How does a binder grip a surface on which acidic side chains crowd around an exposed leucine, with an arginine and a histidine close by? It has to offer polar partners to the charged groups and still cover the nonpolar parts. The target here is a pyrin domain-containing protein from Elopomorpha (the sequence may be just one domain of it), and the binder is a nanobody. Every structure and effect on binding described here comes from a model's predictions, not from measurement.

Target sequence: MYGGSEIKCSAMAGVPGLLASTLDELLAEELKRFRWNLTHDVPLGFCPIPKGKLQNRDVPDTVDQMLDSYGEEGAVKVTLHILKKTRHHNLAQTLEKDYRSVEAHGARDHGQAGSHEKKCSIQAPNH

Starting nanobody: QVQLQESGGGLVQPGGSLRLSCAASGTTLRGRLLGWYRQAPGKERELVASIGRRDSTNYAESVEGRFTISRDNVKNTLYLQMNSLKPEDTAMYYCRDDKTESWGQGTQVTVSS

Predicted starting complex, target first:
Amino acid sequence: MYGGSEIKCSAMAGVPGLLASTLDELLAEELKRFRWNLTHDVPLGFCPIPKGKLQNRDVPDTVDQMLDSYGEEGAVKVTLHILKKTRHHNLAQTLEKDYRSVEAHGARDHGQAGSHEKKCSIQAPNH
Amino acid sequence: QVQLQESGGGLVQPGGSLRLSCAASGTTLRGRLLGWYRQAPGKERELVASIGRRDSTNYAESVEGRFTISRDNVKNTLYLQMNSLKPEDTAMYYCRDDKTESWGQGTQVTVSS
Repeated sequence: MYGGSEIKCSAMAGVPGLLASTLDELLAEELKRFRWNLTHDVPLGFCPIPKGKLQNRDVPDTVDQMLDSYGEEGAVKVTLHILKKTRHHNLAQTLEKDYRSVEAHGARDHGQAGSHEKKCSIQAPNH
Repeated sequence: QVQLQESGGGLVQPGGSLRLSCAASGTTLRGRLLGWYRQAPGKERELVASIGRRDSTNYAESVEGRFTISRDNVKNTLYLQMNSLKPEDTAMYYCRDDKTESWGQGTQVTVSS
């Protein structure tokens, strides 16, 4: 039984991967507009990300900033809001569908119930 | 080296249609981020339509409902179907691959009575 090893055996990307693959669909100037909205026009209940944290950032860095600022659920909600506002409706529908699948998969990820271990992070201690 | 060749422009009356093509050589267009841009005299170039790696599409508000971007992976060609053309659509049209920053030479669209 593997207790300490994190096995990411899911074929489904986690939320960071979903957000990255979603933003990877945007042209450079569309990503620039997306970052602008993160600074100026996020949904009610979320604080804008300061411009200095987003300027000229690529997709992974932008995703990391959203996750740091909003957590997984919040980052998805903010991303959906901006995509709809900027008329990326098909992309928003795809993200919403994929996120529901990740939520359902995560809710069923009781995995190894016998052993108390449901360790989802194999990451060696960070430093 | 990637080269993009636009074609299909021309003179058309208001309300008419044109279909622009962007043929690629030296690479496949499958799975690429692509856009159609236009530049009218004296104006900055603007993005009018985009297609993502998985064929998600987006349009500038000024052309939504009238223009349709599509990709044909068999012919290795990007298209812009332009319907209900207006004089303000008059511009040089360019296609672009976002990843390599390649530009075509453009194709002129002129809408006048």

Residues are numbered sequentially along each chain, without an antibody scheme. The site joins two largely helical stretches of the target, Ser21 to Glu30 and Thr86 to Leu91. Every swap is in the binder, and each variant is built on and compared with the baseline, the best design so far.

The first variant, p.Gly35Ile, changes a CDR1 glycine that grazes target Leu27. It ranks far lower, and the model cannot place it reliably on the target. A branched side chain probably has no room here.

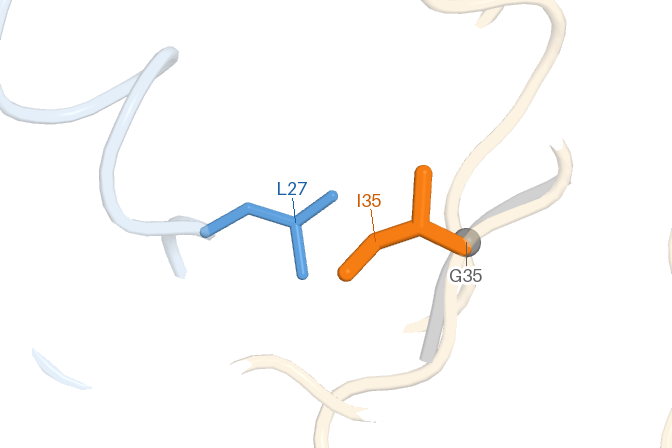
p.Gly35Ile overlaid on the earlier design's pose near Leu27, with the old residue in gray, the new side chain in orange and target residues in blue. Throughout, dashed lines are the polar contacts of just the one model drawn; the description keeps to bonds found in a majority of the models.

In CDR2, p.Ser56Asn replaces a serine that hydrogen-bonds to target Glu25 and rests against Leu91. The swap is predicted to be deleterious. Asparagine keeps the Leu91 contact but loses the hydrogen bond, suggesting that the short hydroxyl is better placed for the carboxylate.

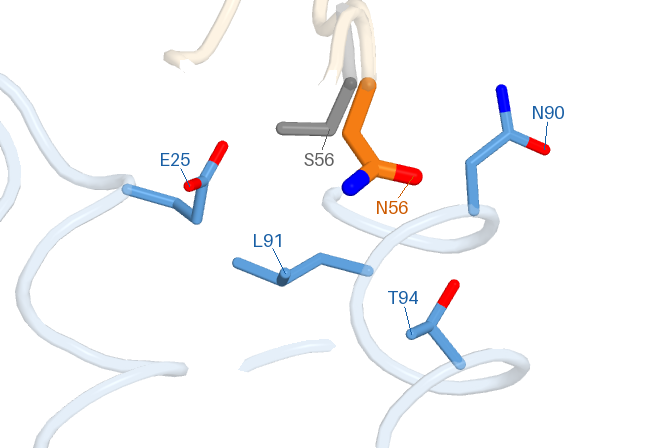
p.Ser56Asn with target Glu25, Asn90, Leu91 and Thr94.

p.Leu34Arg alters a CDR1 leucine at the fringe of target Leu27. This variant ranks much lower. Arginine bonds to the target's Glu25 backbone and lies against Leu27, but binder Leu33 loses its hold on Glu25 and Leu26. The new contacts seem to come at the neighbor's expense.

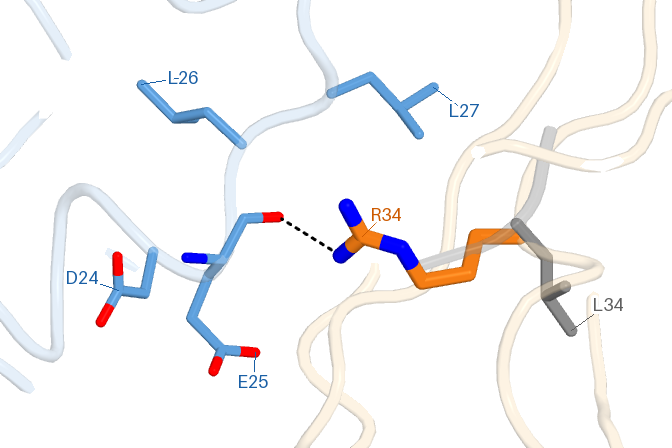
p.Leu34Arg with target Asp24, Glu25, Leu26 and Leu27.

p.Leu34Tyr puts an aromatic ring in place of the same leucine, which only brushes target Leu27. The predicted effect is neutral. Tyrosine stays just as peripheral, so bulk alone does not appear to be a problem here.

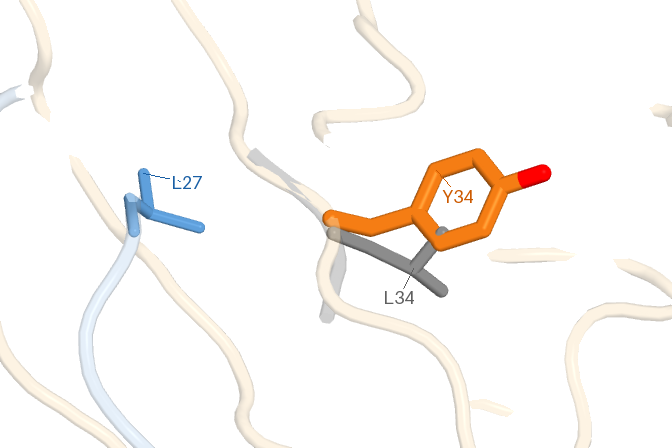
p.Leu34Tyr beside target Leu27.

p.Asn58His changes a CDR2 asparagine that lies against target His88 and hydrogen-bonds to it. It ranks higher and becomes the baseline. Histidine contacts both Arg87 and His88 of the target, and bonds to Glu30 and the Thr86 backbone. The ring probably helps by covering more of this patch.

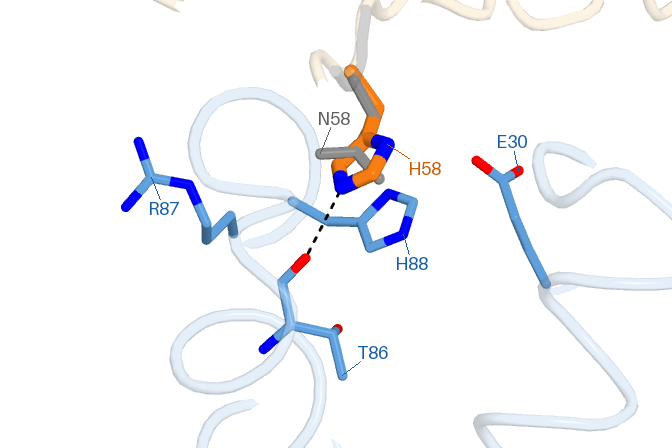
p.Asn58His with target Glu30, Thr86, Arg87 and His88.

In CDR3, p.Asp98Ala shortens an aspartate that sits against target Leu27 and Ala28 and bonds to the Ala28 backbone. The swap is predicted to be strongly deleterious. Alanine hardly reaches Leu27 and cannot make that bond. Even on an acidic surface, a carboxylate can apparently be useful when it faces a backbone amide.

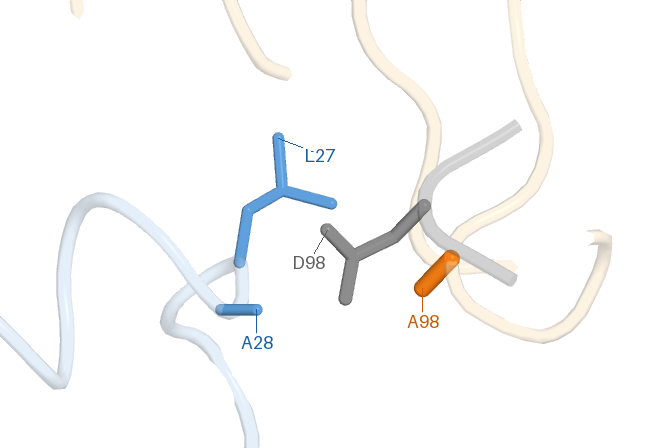
p.Asp98Ala with target Leu27 and Ala28.

p.Gly52Arg adds a long, charged side chain to a CDR2 glycine that skims target Glu25. The variant ranks lower. Arginine reaches target Glu25, His88 and Leu91, and binder Arg53 gains a salt bridge to Glu25. However, binder Arg54 loses hydrogen bonds to Ser21 and Glu25, and binder Ser50 leaves Leu27. Accommodating the arginine likely shifts the loop.

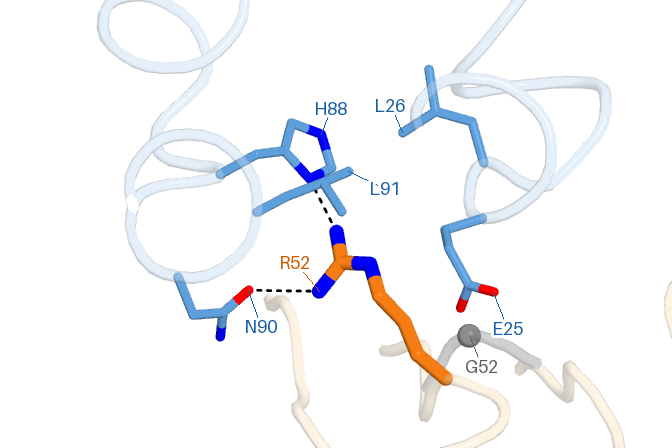
p.Gly52Arg with target Glu25, Leu26, His88, Asn90 and Leu91.

p.Leu34Tyr returns on the His58 baseline, where the leucine still just grazes target Leu27. The ranking is again essentially unchanged, and the swap is not kept. Tyrosine remains marginal, and a new contact between binder Arg53 and target Asp24 brings no evident benefit.

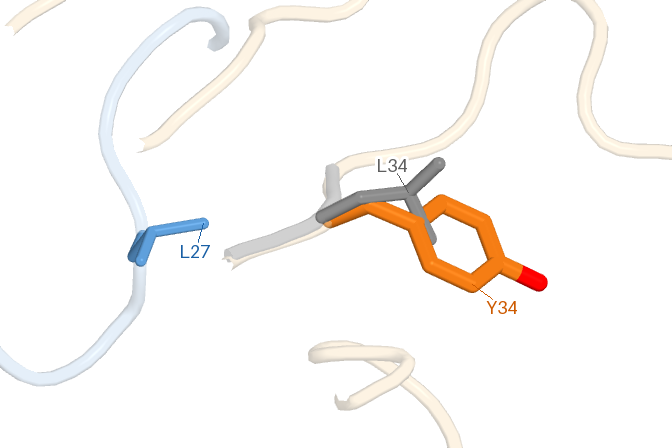
p.Leu34Tyr on the His58 design, beside target Leu27.

p.His58Tyr replaces the histidine that contacts target Arg87 and His88 and bonds to Glu30 and Thr86. It is predicted to be beneficial and is carried forward. Tyrosine gives up those hydrogen bonds but stays against Arg87 and His88, while the backbones of binder Thr57 and Tyr59 gain bonds to target Asn90 and Arg87, respectively. Surface coverage and the seating of the strand seem to matter more than polar bonds from this side chain.

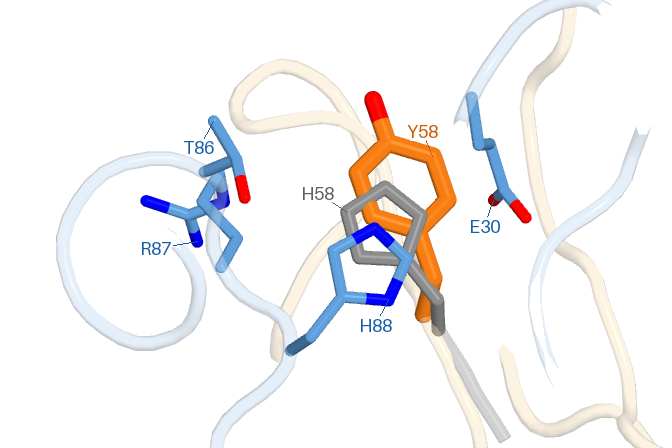
p.His58Tyr with target Glu30, Thr86, Arg87 and His88.

The next variant is p.Leu34His + p.Gly52Ser + p.Thr57Arg + p.Asp98Ser. Leu34 and Gly52 make only glancing contacts, Thr57 bonds to target Asn90, and Asp98 holds target Leu27 and Ala28. The combination ranks far lower, with no dependable binding pose. Losing Asp98 is a plausible contributor, given the alanine result, but the swaps cannot be separated.

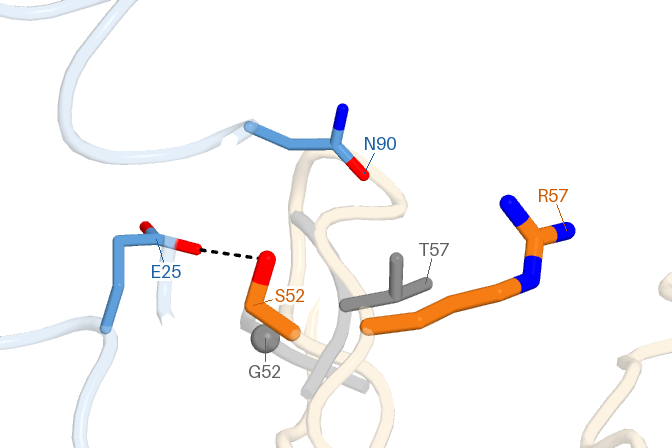
p.Thr57Arg and p.Gly52Ser with target Glu25 and Asn90.

p.Leu33Asn + p.Arg54Leu + p.Tyr58Asn + p.Lys99Asp spans all the CDRs. Leu33 covers target Glu25 to Leu27, Arg54 bonds to Ser21 and forms a salt bridge with Glu25, Tyr58 lies on Arg87 and His88, and Lys99 has no lasting contact. Together the swaps are predicted to be highly deleterious. Asn33 finds the target backbone at Asp24 and Leu26, but Leu54 loses the salt bridge and the Ser21 bond, Asn58 leaves Arg87, and binder Tyr37 and Leu47 release Glu29. These losses may add up, though no single swap can be blamed.

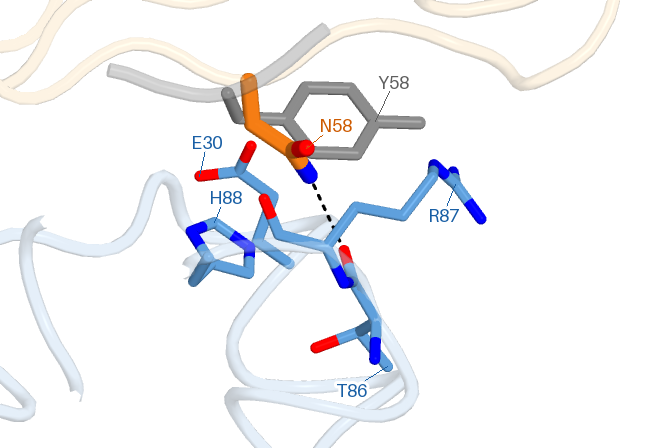
p.Tyr58Asn with target Glu30, Thr86, Arg87 and His88.

p.Leu34Ile + p.Gly52Gln + p.Arg53Lys + p.Asp98Ala changes the lightly engaged Leu34 and Gly52, along with Arg53, which bonds to target Asp24 and Glu25, and Asp98, which sits on Leu27 and Ala28. It falls far below the baseline, and its placement on the target is uncertain. p.Asp98Ala was very costly alone and may be enough to explain this.

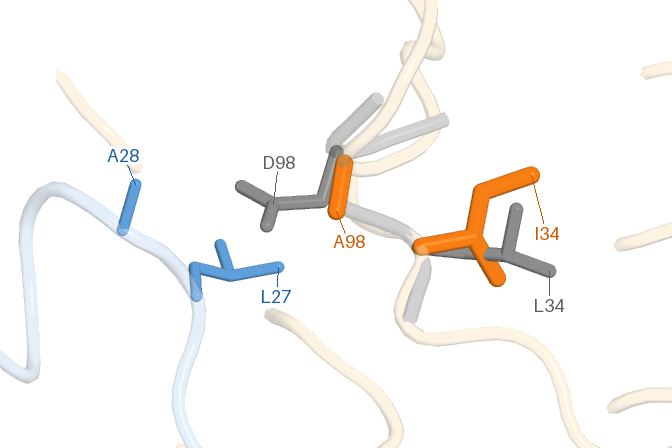
p.Asp98Ala and p.Leu34Ile overlaid on the earlier design's pose, with target Leu27 and Ala28.

p.Arg32His exchanges a CDR1 arginine that makes no persistent contact with the target. The variant ranks much lower. Histidine makes none either, so the contacts do not explain the result.

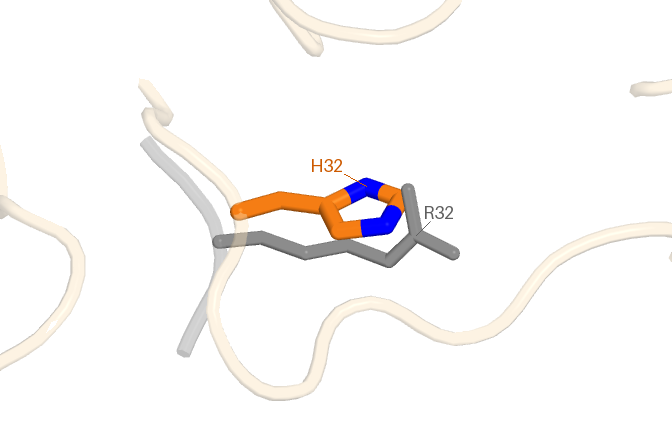
p.Arg32His, with no target residue near enough to be drawn.

p.Thr57Val removes the hydroxyl from a CDR2 threonine that bonds to target Asn90 through both side chain and backbone. A large deleterious effect is predicted. Only the backbone bond survives, and binder Leu47, Ser50 and Arg54 also lose contacts. Since valine is nearly the same shape as threonine, the hydroxyl is probably what counts.

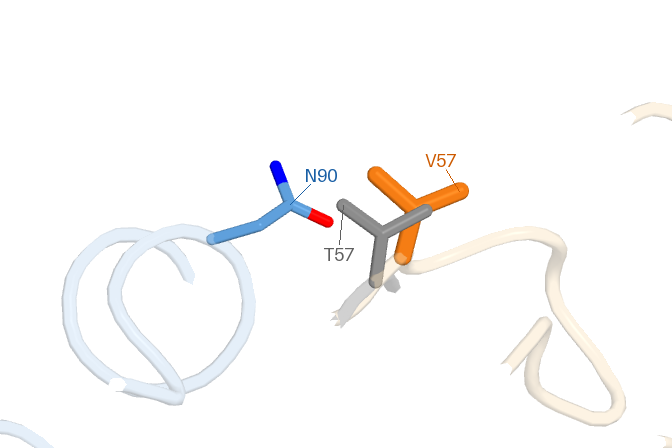
p.Thr57Val beside target Asn90.

p.Thr57Ile puts a larger hydrocarbon in place of that threonine, the partner of target Asn90. This too ranks far lower. Isoleucine scarcely meets Asn90, and binder Ser50 loses its contacts with target Leu27 and Glu30. Extra nonpolar surface seems no substitute for the hydrogen bonds.

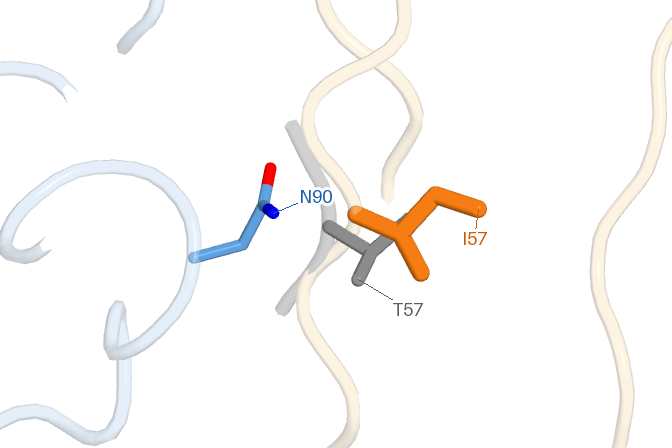
p.Thr57Ile beside target Asn90.

p.Arg53Thr shortens the CDR2 arginine that bonds to the target's Asp24 backbone and, through its own backbone, to Glu25. The swap is predicted to be strongly deleterious. Threonine engages Glu25 but misses Asp24, and binder Arg54 loses hydrogen bonds to Ser21 and Glu25. The arginine's reach may help position the whole loop tip.

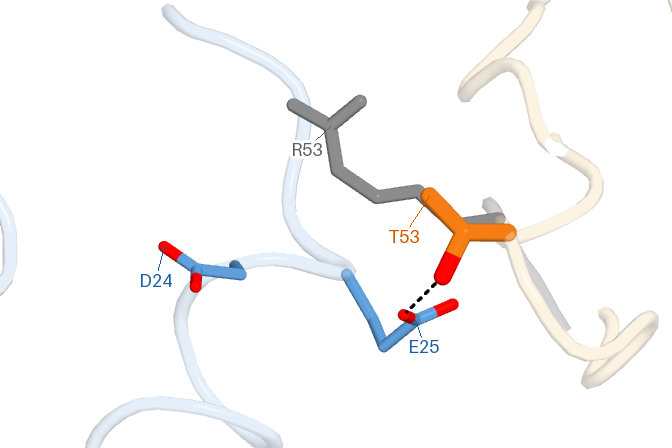
p.Arg53Thr with target Asp24 and Glu25.

p.Ser56Trp places a bulky ring where serine bonds to target Glu25 and touches Leu91. It ranks far lower. Tryptophan spreads over Glu25, Leu91 and Thr94, bonding to Thr94, and binder Arg96 gains a salt bridge to target Glu29. Yet the Glu25 hydrogen bond disappears, as with asparagine, and binder Leu47, Ser50 and Arg54 lose contacts, suggesting that the ring pushes the interface out of register.

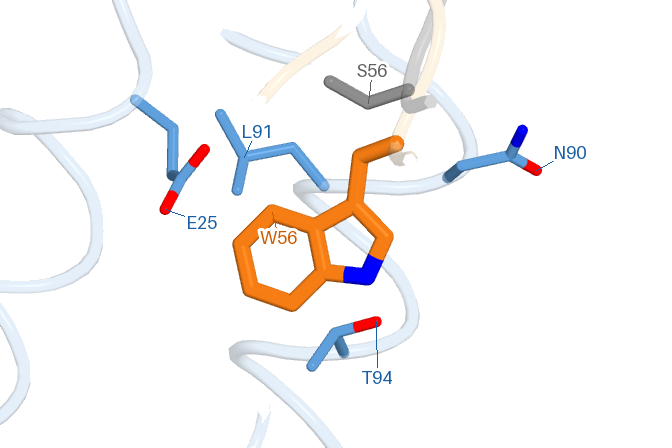
p.Ser56Trp with target Glu25, Asn90, Leu91 and Thr94.

In p.Arg32His + p.Leu33Asn + p.Asp55Arg + p.Tyr58Met, the outgoing Arg32 has no lasting contact, Leu33 covers target Glu25 to Leu27, Asp55 grazes Glu25, and Tyr58 lies against Arg87 and His88. The variant ranks higher and becomes the baseline. Asn33 bonds to the target backbone at Asp24, Glu25 and Leu26, and Met58 preserves the contact with Arg87 and His88. Arg55 stays peripheral, though its charge may suit the acidic surroundings, and His32 remains out of contact. No swap can take sole credit: p.Arg32His was very deleterious alone and p.Leu33Asn was part of a much lower-ranked variant, so context appears to matter.

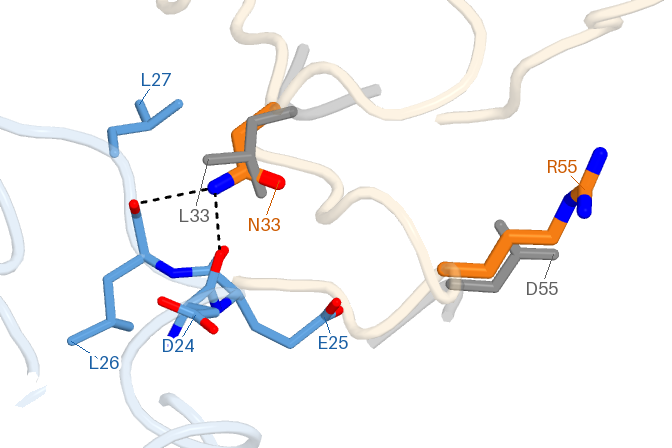
p.Leu33Asn and p.Asp55Arg with target Asp24, Glu25, Leu26 and Leu27.

This design is the best overall. It ranks far higher than the start, has a confidently predicted interface, and differs from the start by p.Arg32His + p.Leu33Asn + p.Asp55Arg + p.Asn58Met.

Final nanobody: QVQLQESGGGLVQPGGSLRLSCAASGTTLRGHNLGWYRQAPGKERELVASIGRRRSTMYAESVEGRFTISRDNVKNTLYLQMNSLKPEDTAMYYCRDDKTESWGQGTQVTVSS

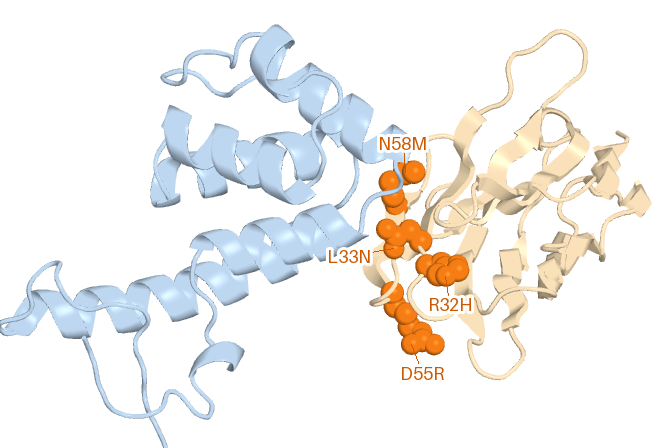
The final complex, with the target in pale blue, the binder in pale orange and side chains that differ from the start as orange spheres.

The predictions favor a binder whose CDR2 bridges both stretches of the site. Around target Asp24 and Glu25, they favor arginines at binder positions 53 and 54 and a small hydroxyl at 56. Target Asn90 is best met by threonine at 57, and Arg87 and His88 by a side chain at 58 large enough to cover both, such as tyrosine or, in the final combination, methionine. That combination also uses Asn33 to bond to the target backbone. Binder Asp98 holds target Leu27 and Ala28, while the unvaried Tyr37, Leu47, Ser50 and Glu64 supply contacts to Leu27, Glu29, Glu30 and Arg87. The predictions disfavor bulk at binder positions 35, 52 and 56, arginine at 34, purely nonpolar side chains at 57, and shortening Arg53 or Asp98. New contacts tend not to pay when they displace the hydrogen bonds already in place around the CDR2 tip.